# Side-chain swaps in a minibinder for a rubrerythrin-domain protein

The starting design is a 68-residue minibinder that lays three helices against a largely helical surface of its target, a rubrerythrin diiron-binding domain-containing protein from candidate phyla bacteria. All structures and binding effects described here are computed, not measured.

Target sequence: MENKELLKNIKQAVKMENEAALFYKHVALLSKDIRAGEMLMQFSQDEEKHRRILEYVVESYKHNHEKFDFPDIGPPPESGTLETSPLYAKKLSELTGESKPVLLTLREFIKKENIAIALYSKLSESSHDVNIRKFFGSLVKWEQRHLDLLERQATAFAVNR

Starting design: DDDDDEEDEAAIERFARPYAARIRERYPGMPPEEAYEEALELLRQIYALGPEAARLFARIMKRFLGVQ

In silico complex, binder last:
């Protein structure tokens, strides 16, 4: 992939991460379910971090003789950090009373996470540069964690209806 | 451009009060004027993303707030 095409995809990723961060934050604030709201707020913070890192990569290209700098992102937290296990998720569903609006919103977020995973997987797999593969591979892991947690929550809401 | 800004501000004002009320339900200690200003700021950020994002957000708001 040429550097110009890569730059275009990274700029697209910046916009995508910014939109995701804002939507997660808004739905977190709208949610009457405190635990779901805390999860979505954490997702918002994760996406904001990803946006800032991607913006750094864009700026590095512009100001470093058209050479990208891909920092180490680090792995996502291990399972169980957000207390979204199936048993816990069922308890959350019992507390909300607003399962239909939350479930439909979760489906929209799942679509957004799948789009992000597809983009980052493509950018990782299309490069021979180990640093580029590692950078976007790390983003895939972060978005996969979000997807897994969203799908667990959506399943818990559907079971408790 | 100027017409789009006026439509965006009208939509923002339409949602701001219901949204602020929802913010206060989640954070009962937040003063009403602070919740309203937070709602305005957040809505302006969404509408600045462009019309497609604004339309998606409006659908989400209607589902949570029960407004038309």
């Amino acid at each position: 992939m040429e550097n110009k095409e890569l730059l275009k995809n990274i700029k697209q990723a910046v916009k995508m991460e910014n939109e995701a961060a804002l939507f997660y934050k808004h739905v977190a604030l709208l949610s009457k379910d405190i635990r779901a709201g805390e999860m979505l707020m954490q997702f918002s913070q994760d996406e904001e971090k990803h946006r800032r890192i991607l913006e750094y990569v864009v700026e590095s290209y512009k100001h470093n003789h058209e050479k990208f700098d891909f920092p180490d992102i680090g792995p996502p937290p291990e399972s169980g950090t957000l207390e979204t296990s199936p048993l816990y998720a069922k308890k959350l569903s019992e507390l909300t009373g607003e399962s239909k609006p939350v479930l439909l919103t979760l489906r929209e977020f799942i679509k957004k996470e799948n789009i992000a995973i597809a983009l980052y997987s493509k950018l990782s797999e299309s490069s021979h540069d180990v640093n580029i593969r590692k950078f976007f591979g790390s983003l895939v892991k972060w978005e996969q964690r979000h997807l897994d947690l969203l799908e667990r929550q959506a399943t818990a809401f559907a079971v408790n209806r | 451009d100027d017409d789009d800004d006026e439509e965006d501000e009208a939509a923002i004002e339409r949602f701001a009060r219901p949204y602020a009320a929802r913010i206060r339900e989640r954070y009962p200690g937040m003063p009403p004027e602070e919740a309203y200003e937070e709602a305005l700021e957040l809505l302006r950020q969404i509408y600045a993303l462009g019309p497609e994002a604004a339309r998606l957000f409006a659908r989400i708001m209607k589902r949570f707030l029960g407004v038309q």

From the binder's first helix, Y19 hydrogen-bonds to target H26, while R22, E25 and R26 meet the stretch from target A28 to K32. From the second, L42, Q45, I46 and L49 cover target L22 and its neighbours. The third runs across target F23, V27 and L30, with binder R63 and F64 reaching target P101. Each variant is built on, and compared with, the best design so far, called the current lead.

## 1. I60N/Q68N

I60N/Q68N is predicted to improve binding by a wide margin. In the binder's third helix, I60 rests against target V27, whereas N60 lies against target H26 and hydrogen-bonds to it. Binder Y19 and R22 also gain hydrogen bonds to the target backbone. The binder's terminal residue 68 makes no lasting contact in either form, so an amide partnering the histidine is the likelier cause, though it is not tested alone. This variant becomes the current lead.

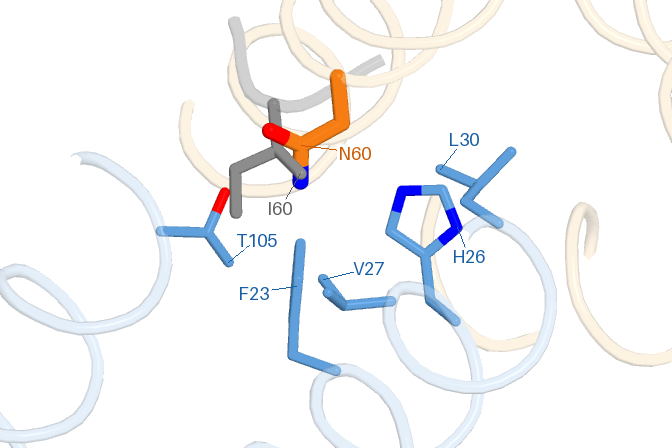
I60N beside target F23, H26 and V27, with the old side chain gray, the new one orange and target residues blue. In every panel, a dashed line is a polar contact in that particular model; the description keeps to bonds found in a majority of the models.

## 2. Y27D/R59Y

Here Y27D/R59Y sharply lowers predicted binding. Binder loop residue Y27 only grazes target L29 and M41, but R59 forms a salt bridge with target E108. Neither replacement keeps a contact. Losing the charge pair plausibly contributes, as may the new acid in the loop.

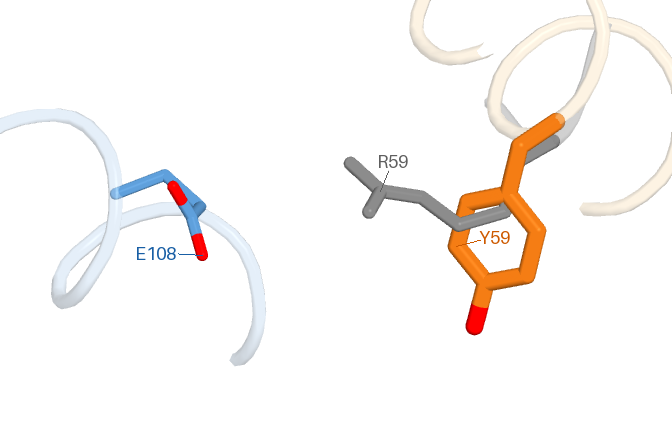
R59Y beside target E108.

## 3. Y19W/R26D

When you put Y19W/R26D into the binder, predicted affinity falls steeply. In the lead, Y19 hydrogen-bonds to target H26 and nestles against L29 and L30, while binder R26 lies along target L29 and G37. The variant cannot be placed reliably, so its contacts are unknown. Tryptophan's bulk and the charge reversal are both possible causes.

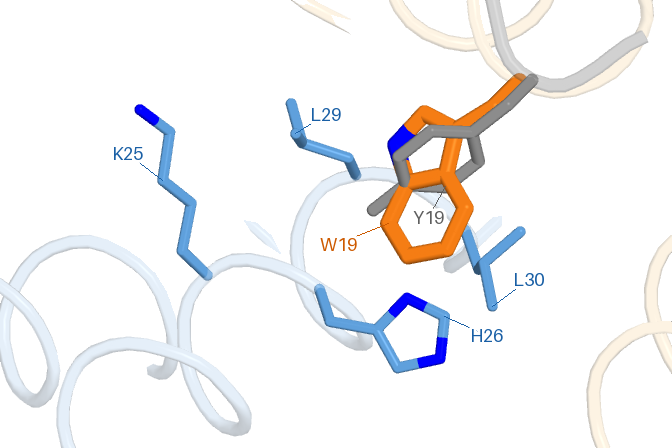
Y19W, laid onto the lead's pose, near target H26, L29 and L30.

## 4. Y19Q/L42T/L49F

Y19Q/L42T/L49F is expected to impair binding severely. Q19 keeps a hydrogen bond to target H26 but gives up the ring's contact with target L29 and L30. T42 only skims target L22 and K25, which leucine covers along with H26. F49 extends its reach to target K15 and N18, apparently without making up for the hydrophobic contact lost elsewhere.

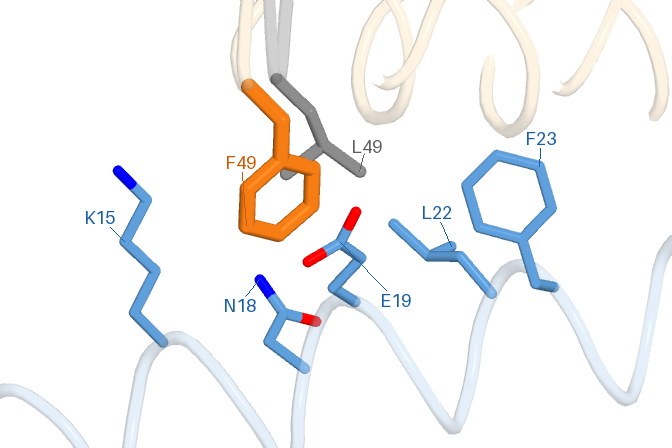
L49F near target K15, N18, E19 and L22.

## 5. L42F/L49Y/R59Q

Here L42F/L49Y/R59Q lowers modelled binding greatly. F42 loses touch with target K25, Y49 leaves target L22 and hydrogen-bonds to N18, and neutral Q59 cannot keep the salt bridge to target E108. The new hydrogen bond seems a poor exchange for the lost packing and charge pair.

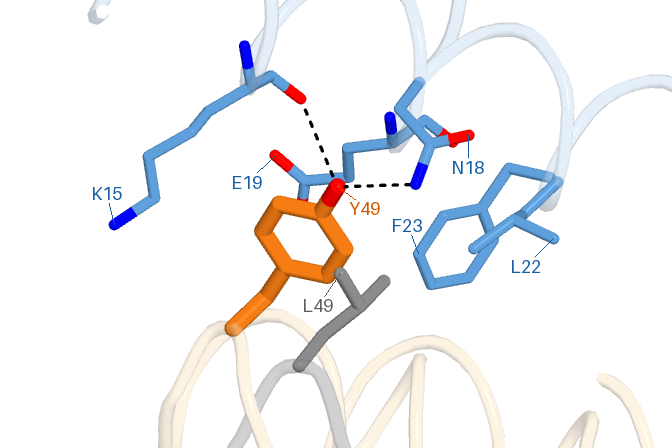
L49Y near target K15, N18, E19 and L22.

## 6. L42D/I46N/F57Y

With L42D/I46N/F57Y in the binder, expected affinity drops far below the lead's. L42 and I46 normally cover the target patch around L22, F23 and H26. D42 retains only a hydrogen bond to H26, and N46 scarcely reaches L22 and F23, while Y57 meets H26 as phenylalanine does. Polar groups likely make a poor cover for this largely nonpolar surface.

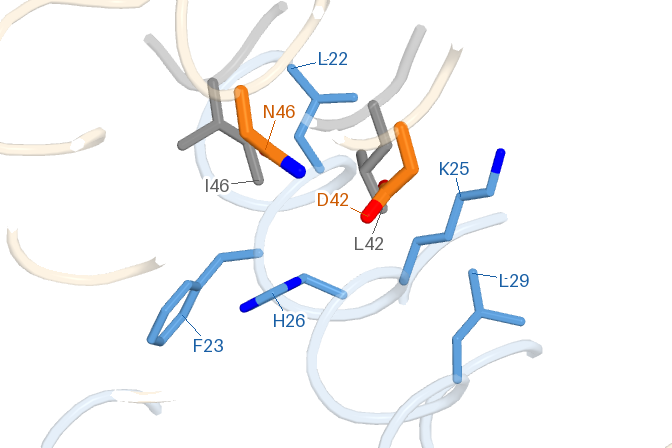
L42D and I46N facing target L22, F23, K25 and H26.

## 7. I23P/R63K

I23P/R63K is predicted to weaken binding drastically. In the lead, I23 touches target L29, and R63 lies across target P101 and L104 while pairing with E108. No dependable bound arrangement emerges for the variant. Proline may disrupt the first helix, and lysine lacks arginine's broad guanidinium group, but the effects cannot be separated.

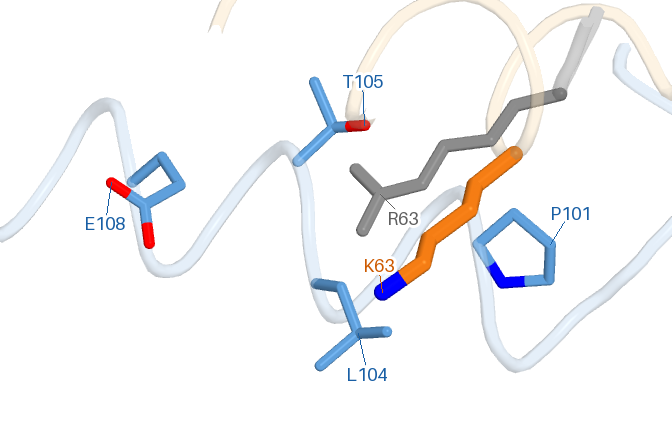
R63K near target P101, L104 and E108.

## 8. R26L/R63H

Here R26L/R63H cuts predicted binding heavily. Binder L26 keeps target L29 but loses G37. The shorter H63 keeps target P101 but loses both L104 and the salt bridge to E108. Both positions may need a long, positively charged side chain.

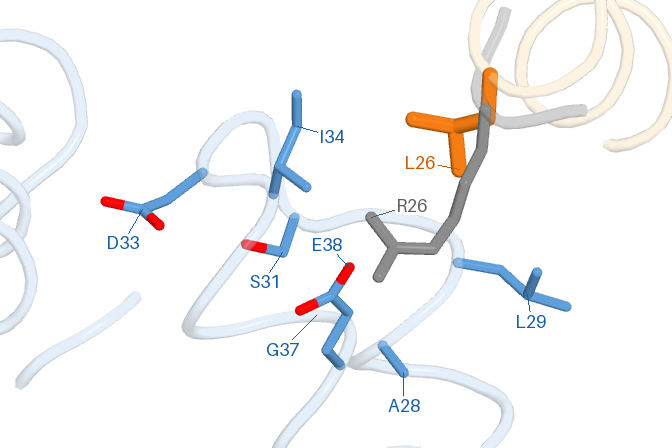
R26L near target A28, L29, S31 and G37.

## 9. Y19W/Y27F/F57Y

When you put Y19W/Y27F/F57Y into the binder, computed affinity falls a long way. The variant has no trustworthy placement, so contacts cannot explain the result. Y27F and F57Y only remove or add a hydroxyl, whereas Y19W enlarges the ring that meets target H26, L29 and L30. Its presence in variant 3 makes tryptophan a suspect, without isolating it.

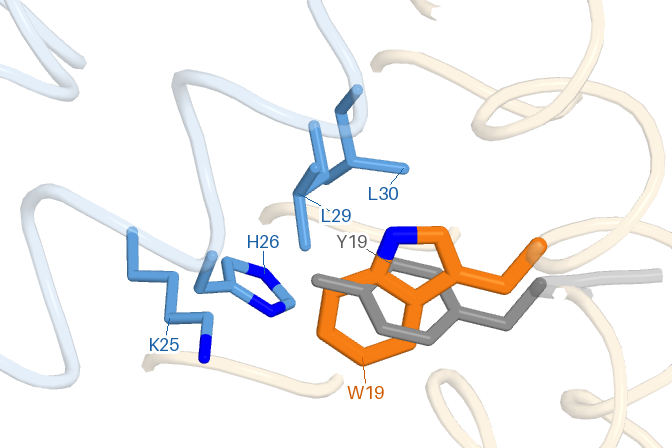
Y19W near target K25, H26, L29 and L30.

## 10. F57V/R59W/F64I

F57V/R59W/F64I is expected to impair binding. V57 still meets target H26, and W59 exchanges the salt bridge with target E108 for contact with P101 and L104. F64 spans target V27, L30, P101 and V102, but I64 reaches only L30. A broad ring appears better suited to bridging these two target helices.

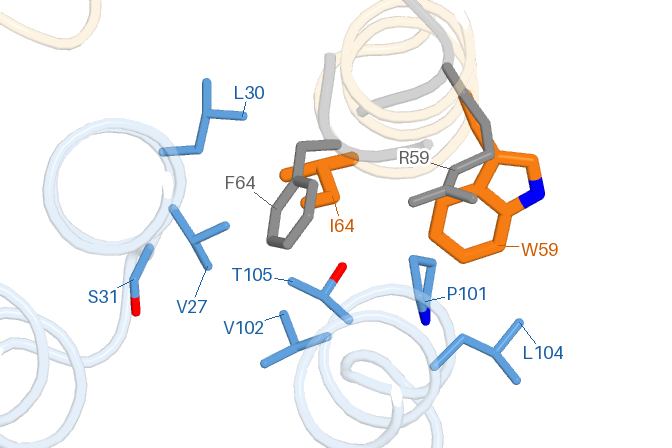
F64I and R59W near target V27, L30, P101, V102 and L104.

## 11. Q45R/R59K

Here Q45R/R59K keeps predicted binding about steady. R45 rests on target L22 as glutamine does, and K59 preserves the salt bridge with target E108. This suggests that positive charge matters more at binder position 59 than arginine's particular shape. The current lead is retained.

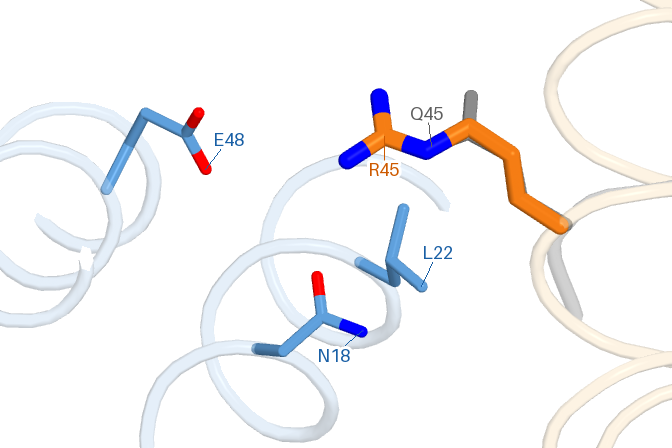
Q45R near target N18, L22 and E48.

## 12. Y19S/R22W/F57I

With Y19S/R22W/F57I in the binder, modelled affinity falls markedly. Small S19 loses tyrosine's whole hold on target H26, L29 and L30. W22 touches target K32 but lacks arginine's hydrogen bonds to the backbone of target L30 and S31. I57 stays against target H26, so the damage likely centres on the binder's first helix.

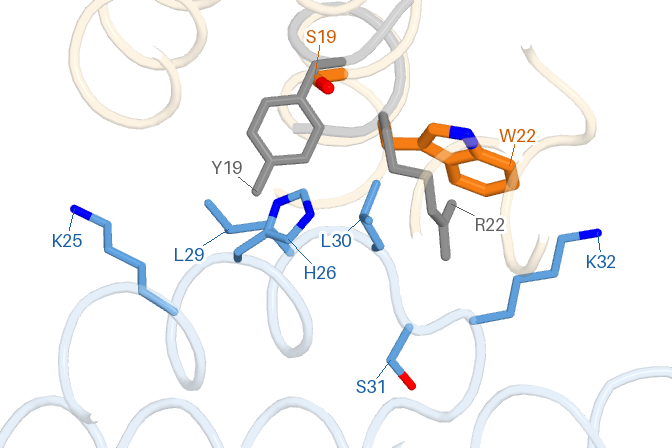
R22W and Y19S near target H26, L29, L30, S31 and K32.

## 13. F57A/L65V

F57A/L65V is predicted to make little difference to binding. Both smaller side chains withdraw, A57 from target H26 and V65 from target L30, while binder M61 gains contact with L30. Neither large side chain seems essential here. The current lead still carries only I60N/Q68N.

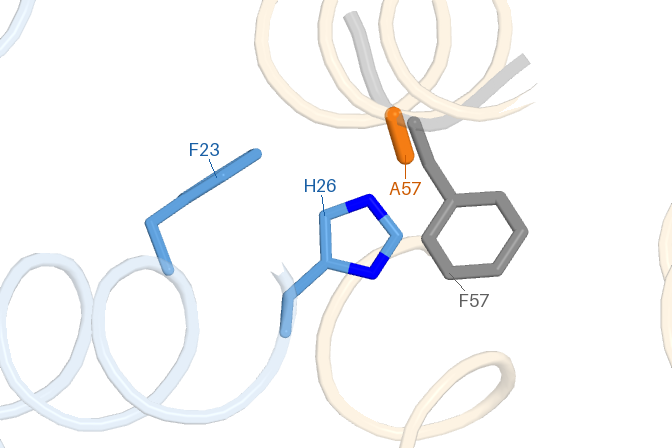
F57A beside target F23 and H26.

## 14. Y19L/L56M/F57A

Here Y19L/L56M/F57A raises predicted binding. L19 gives up tyrosine's hydrogen bonds but still fits against target H26, L29 and L30, suggesting that nonpolar contact is what this site needs. M56 keeps leucine's contact with target F23. As A57 recedes, binder M61 meets target H26 and L30, and R63 hydrogen-bonds to target T105, although N60 no longer lies against H26. The gain may reflect this resettling of the third helix, and no single swap can claim it. All three pass into the current lead.

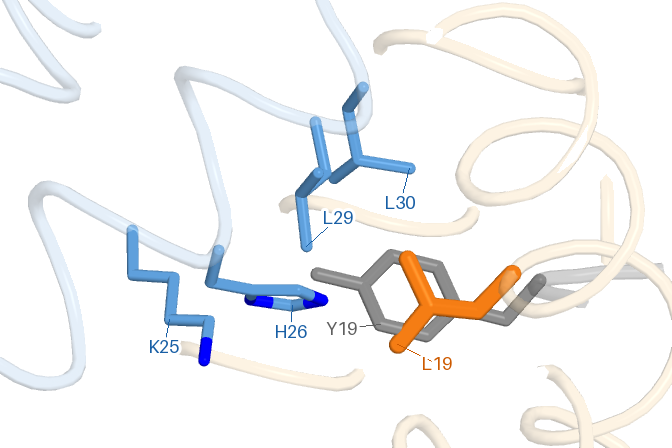
Y19L near target H26, L29 and L30.

## 15. R26K/A57F

When you put R26K/A57F into the binder, expected affinity falls. K26 leaves target M41 for L29 and hydrogen-bonds to the backbone of target A28 and S31. The restored F57 meets target H26, while binder L19 loses H26 and L30. The ring may crowd this repacked interface.

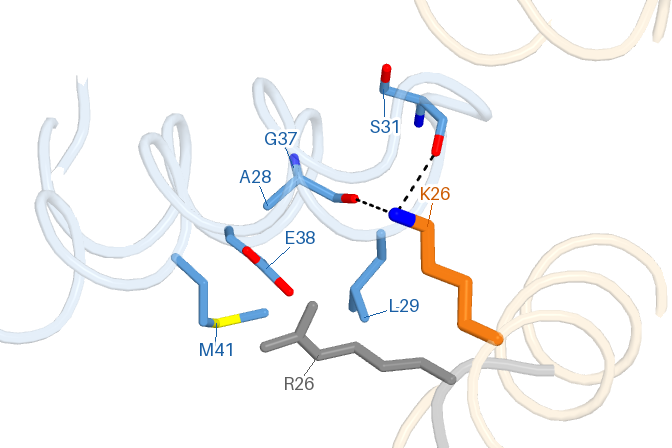
R26K near target A28, L29, S31 and M41.

## 16. L42F/L65W

L42F/L65W is expected to impair binding greatly. F42 meets target L22, K25 and H26, and W65 meets target L30, just as the leucines do. However, binder L19 loses target H26 and L30, and R22 loses its hydrogen bond to the L30 backbone. The added bulk may displace the first helix.

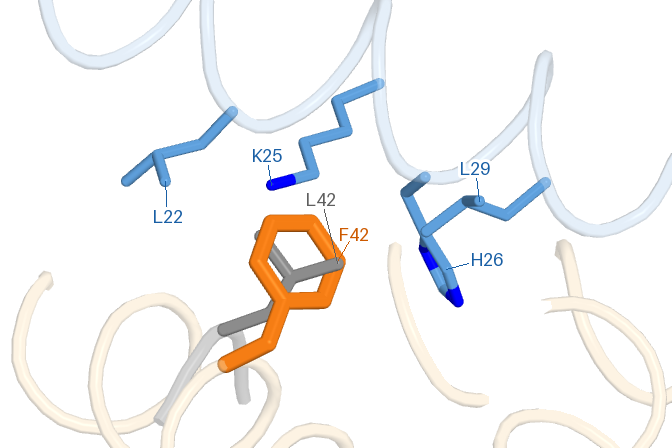
L42F near target L22, K25 and H26.

## 17. I46R/M61L/R63K

Here I46R/M61L/R63K lowers computed binding steeply, and the resulting complex is too uncertain to interpret. In the lead, I46 sits against target L22, F23 and H26, an unpromising place for a charge. The variant also alters M61, which meets target H26 and L30, and R63, which bonds to target T105 and E108. Any of the swaps could contribute.

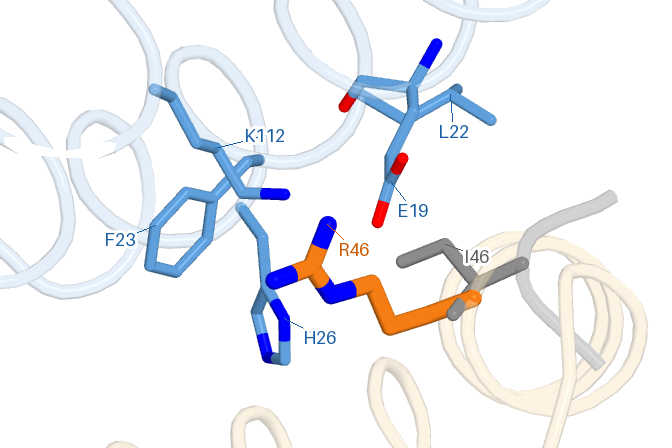
I46R near target E19, L22, F23 and H26.

## 18. L19F/R26K

With L19F/R26K in the binder, predicted affinity roughly holds. F19 covers target H26, L29 and L30 as leucine does, and K26 again bonds to the backbone of target A28 and S31. Lysine's acceptance here points toward A57F as the liability in variant 15, although the accompanying swaps differ. The current lead stays in place.

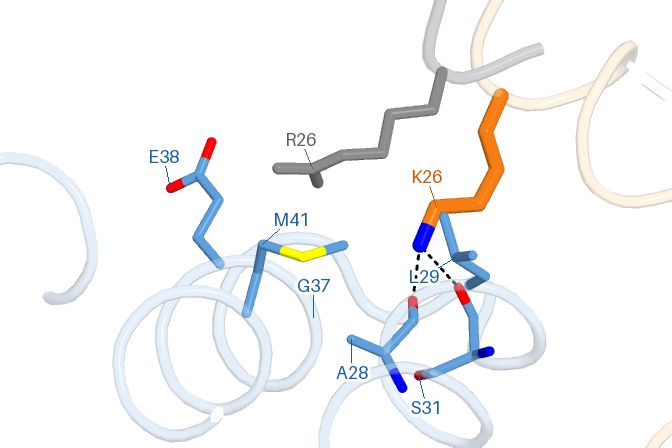
R26K beside target A28, L29 and S31.

## 19. R22S/Y27M/A57I

R22S/Y27M/A57I is predicted to weaken binding. S22 hydrogen-bonds to the backbone of target L29 but loses arginine's reach to L30, S31 and K32. M27 remains peripheral. I57 presses on target H26 while binder L19 loses that contact, echoing variant 15. Both the shortened position 22 and the refilled position 57 are plausible costs.

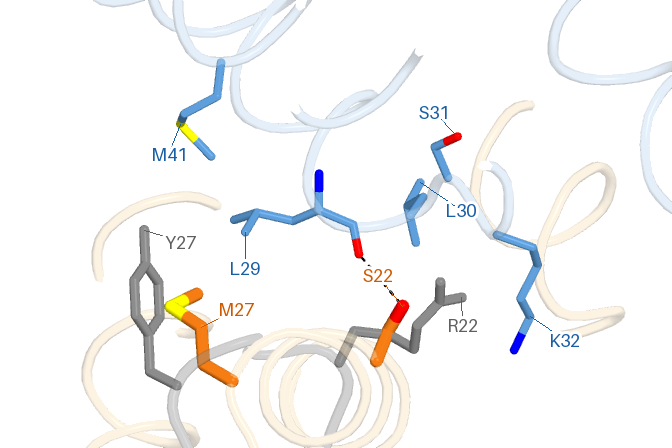
R22S and Y27M near target L29, L30, S31, K32 and M41.

## The final design

The best design overall is variant 14, which carries Y19L/L56M/F57A/I60N/Q68N. Its interface is modelled with confidence, and it is predicted to bind far better than the starting design.

Final design: DDDDDEEDEAAIERFARPLAARIRERYPGMPPEEAYEEALELLRQIYALGPEAARMAARNMKRFLGVN

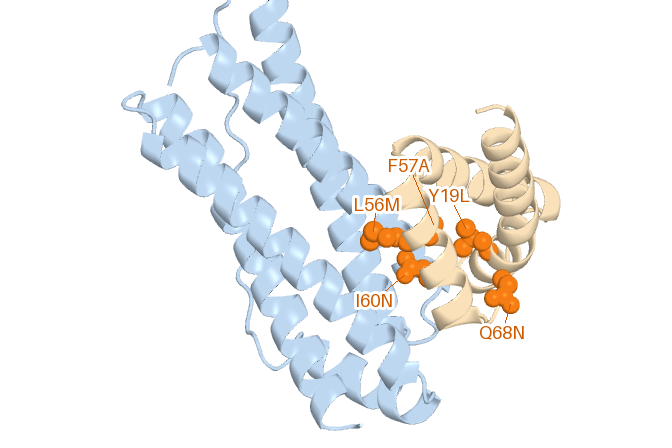
The final complex, with the target pale blue, the binder pale orange and side chains that differ from the start as orange spheres.

## What the target asks of a binder

Because the swaps come in groups, each positional preference is an inference. The predictions favor a well-fitted hydrophobic cover over target L22, F23, H26, L29 and L30. Binder position 19 suits leucine or phenylalanine, with tyrosine also workable. Binder L42, I46 and L49 cover the region around target L22, M56 meets target F23, M61 meets target H26 and L30, and the ring of F64 bridges to target P101 and V102. Alanine suits position 57 in the final setting. Asparagine at 60 accompanies the largest predicted gain, although it makes no steady contact in the final model.

Around this core, the predictions favor long, basic side chains: arginine at 22 for the backbone of target L30 and S31, arginine or lysine at 26, either at 59 for target E108, and arginine at 63 for target T105 and E108.

They disfavor tryptophan or small polar residues at 19, polar or charged residues at 42 and 46, aromatic rings at 42 and 49, tryptophan at 65, proline in the first helix, and loss of the positive charges facing target E108.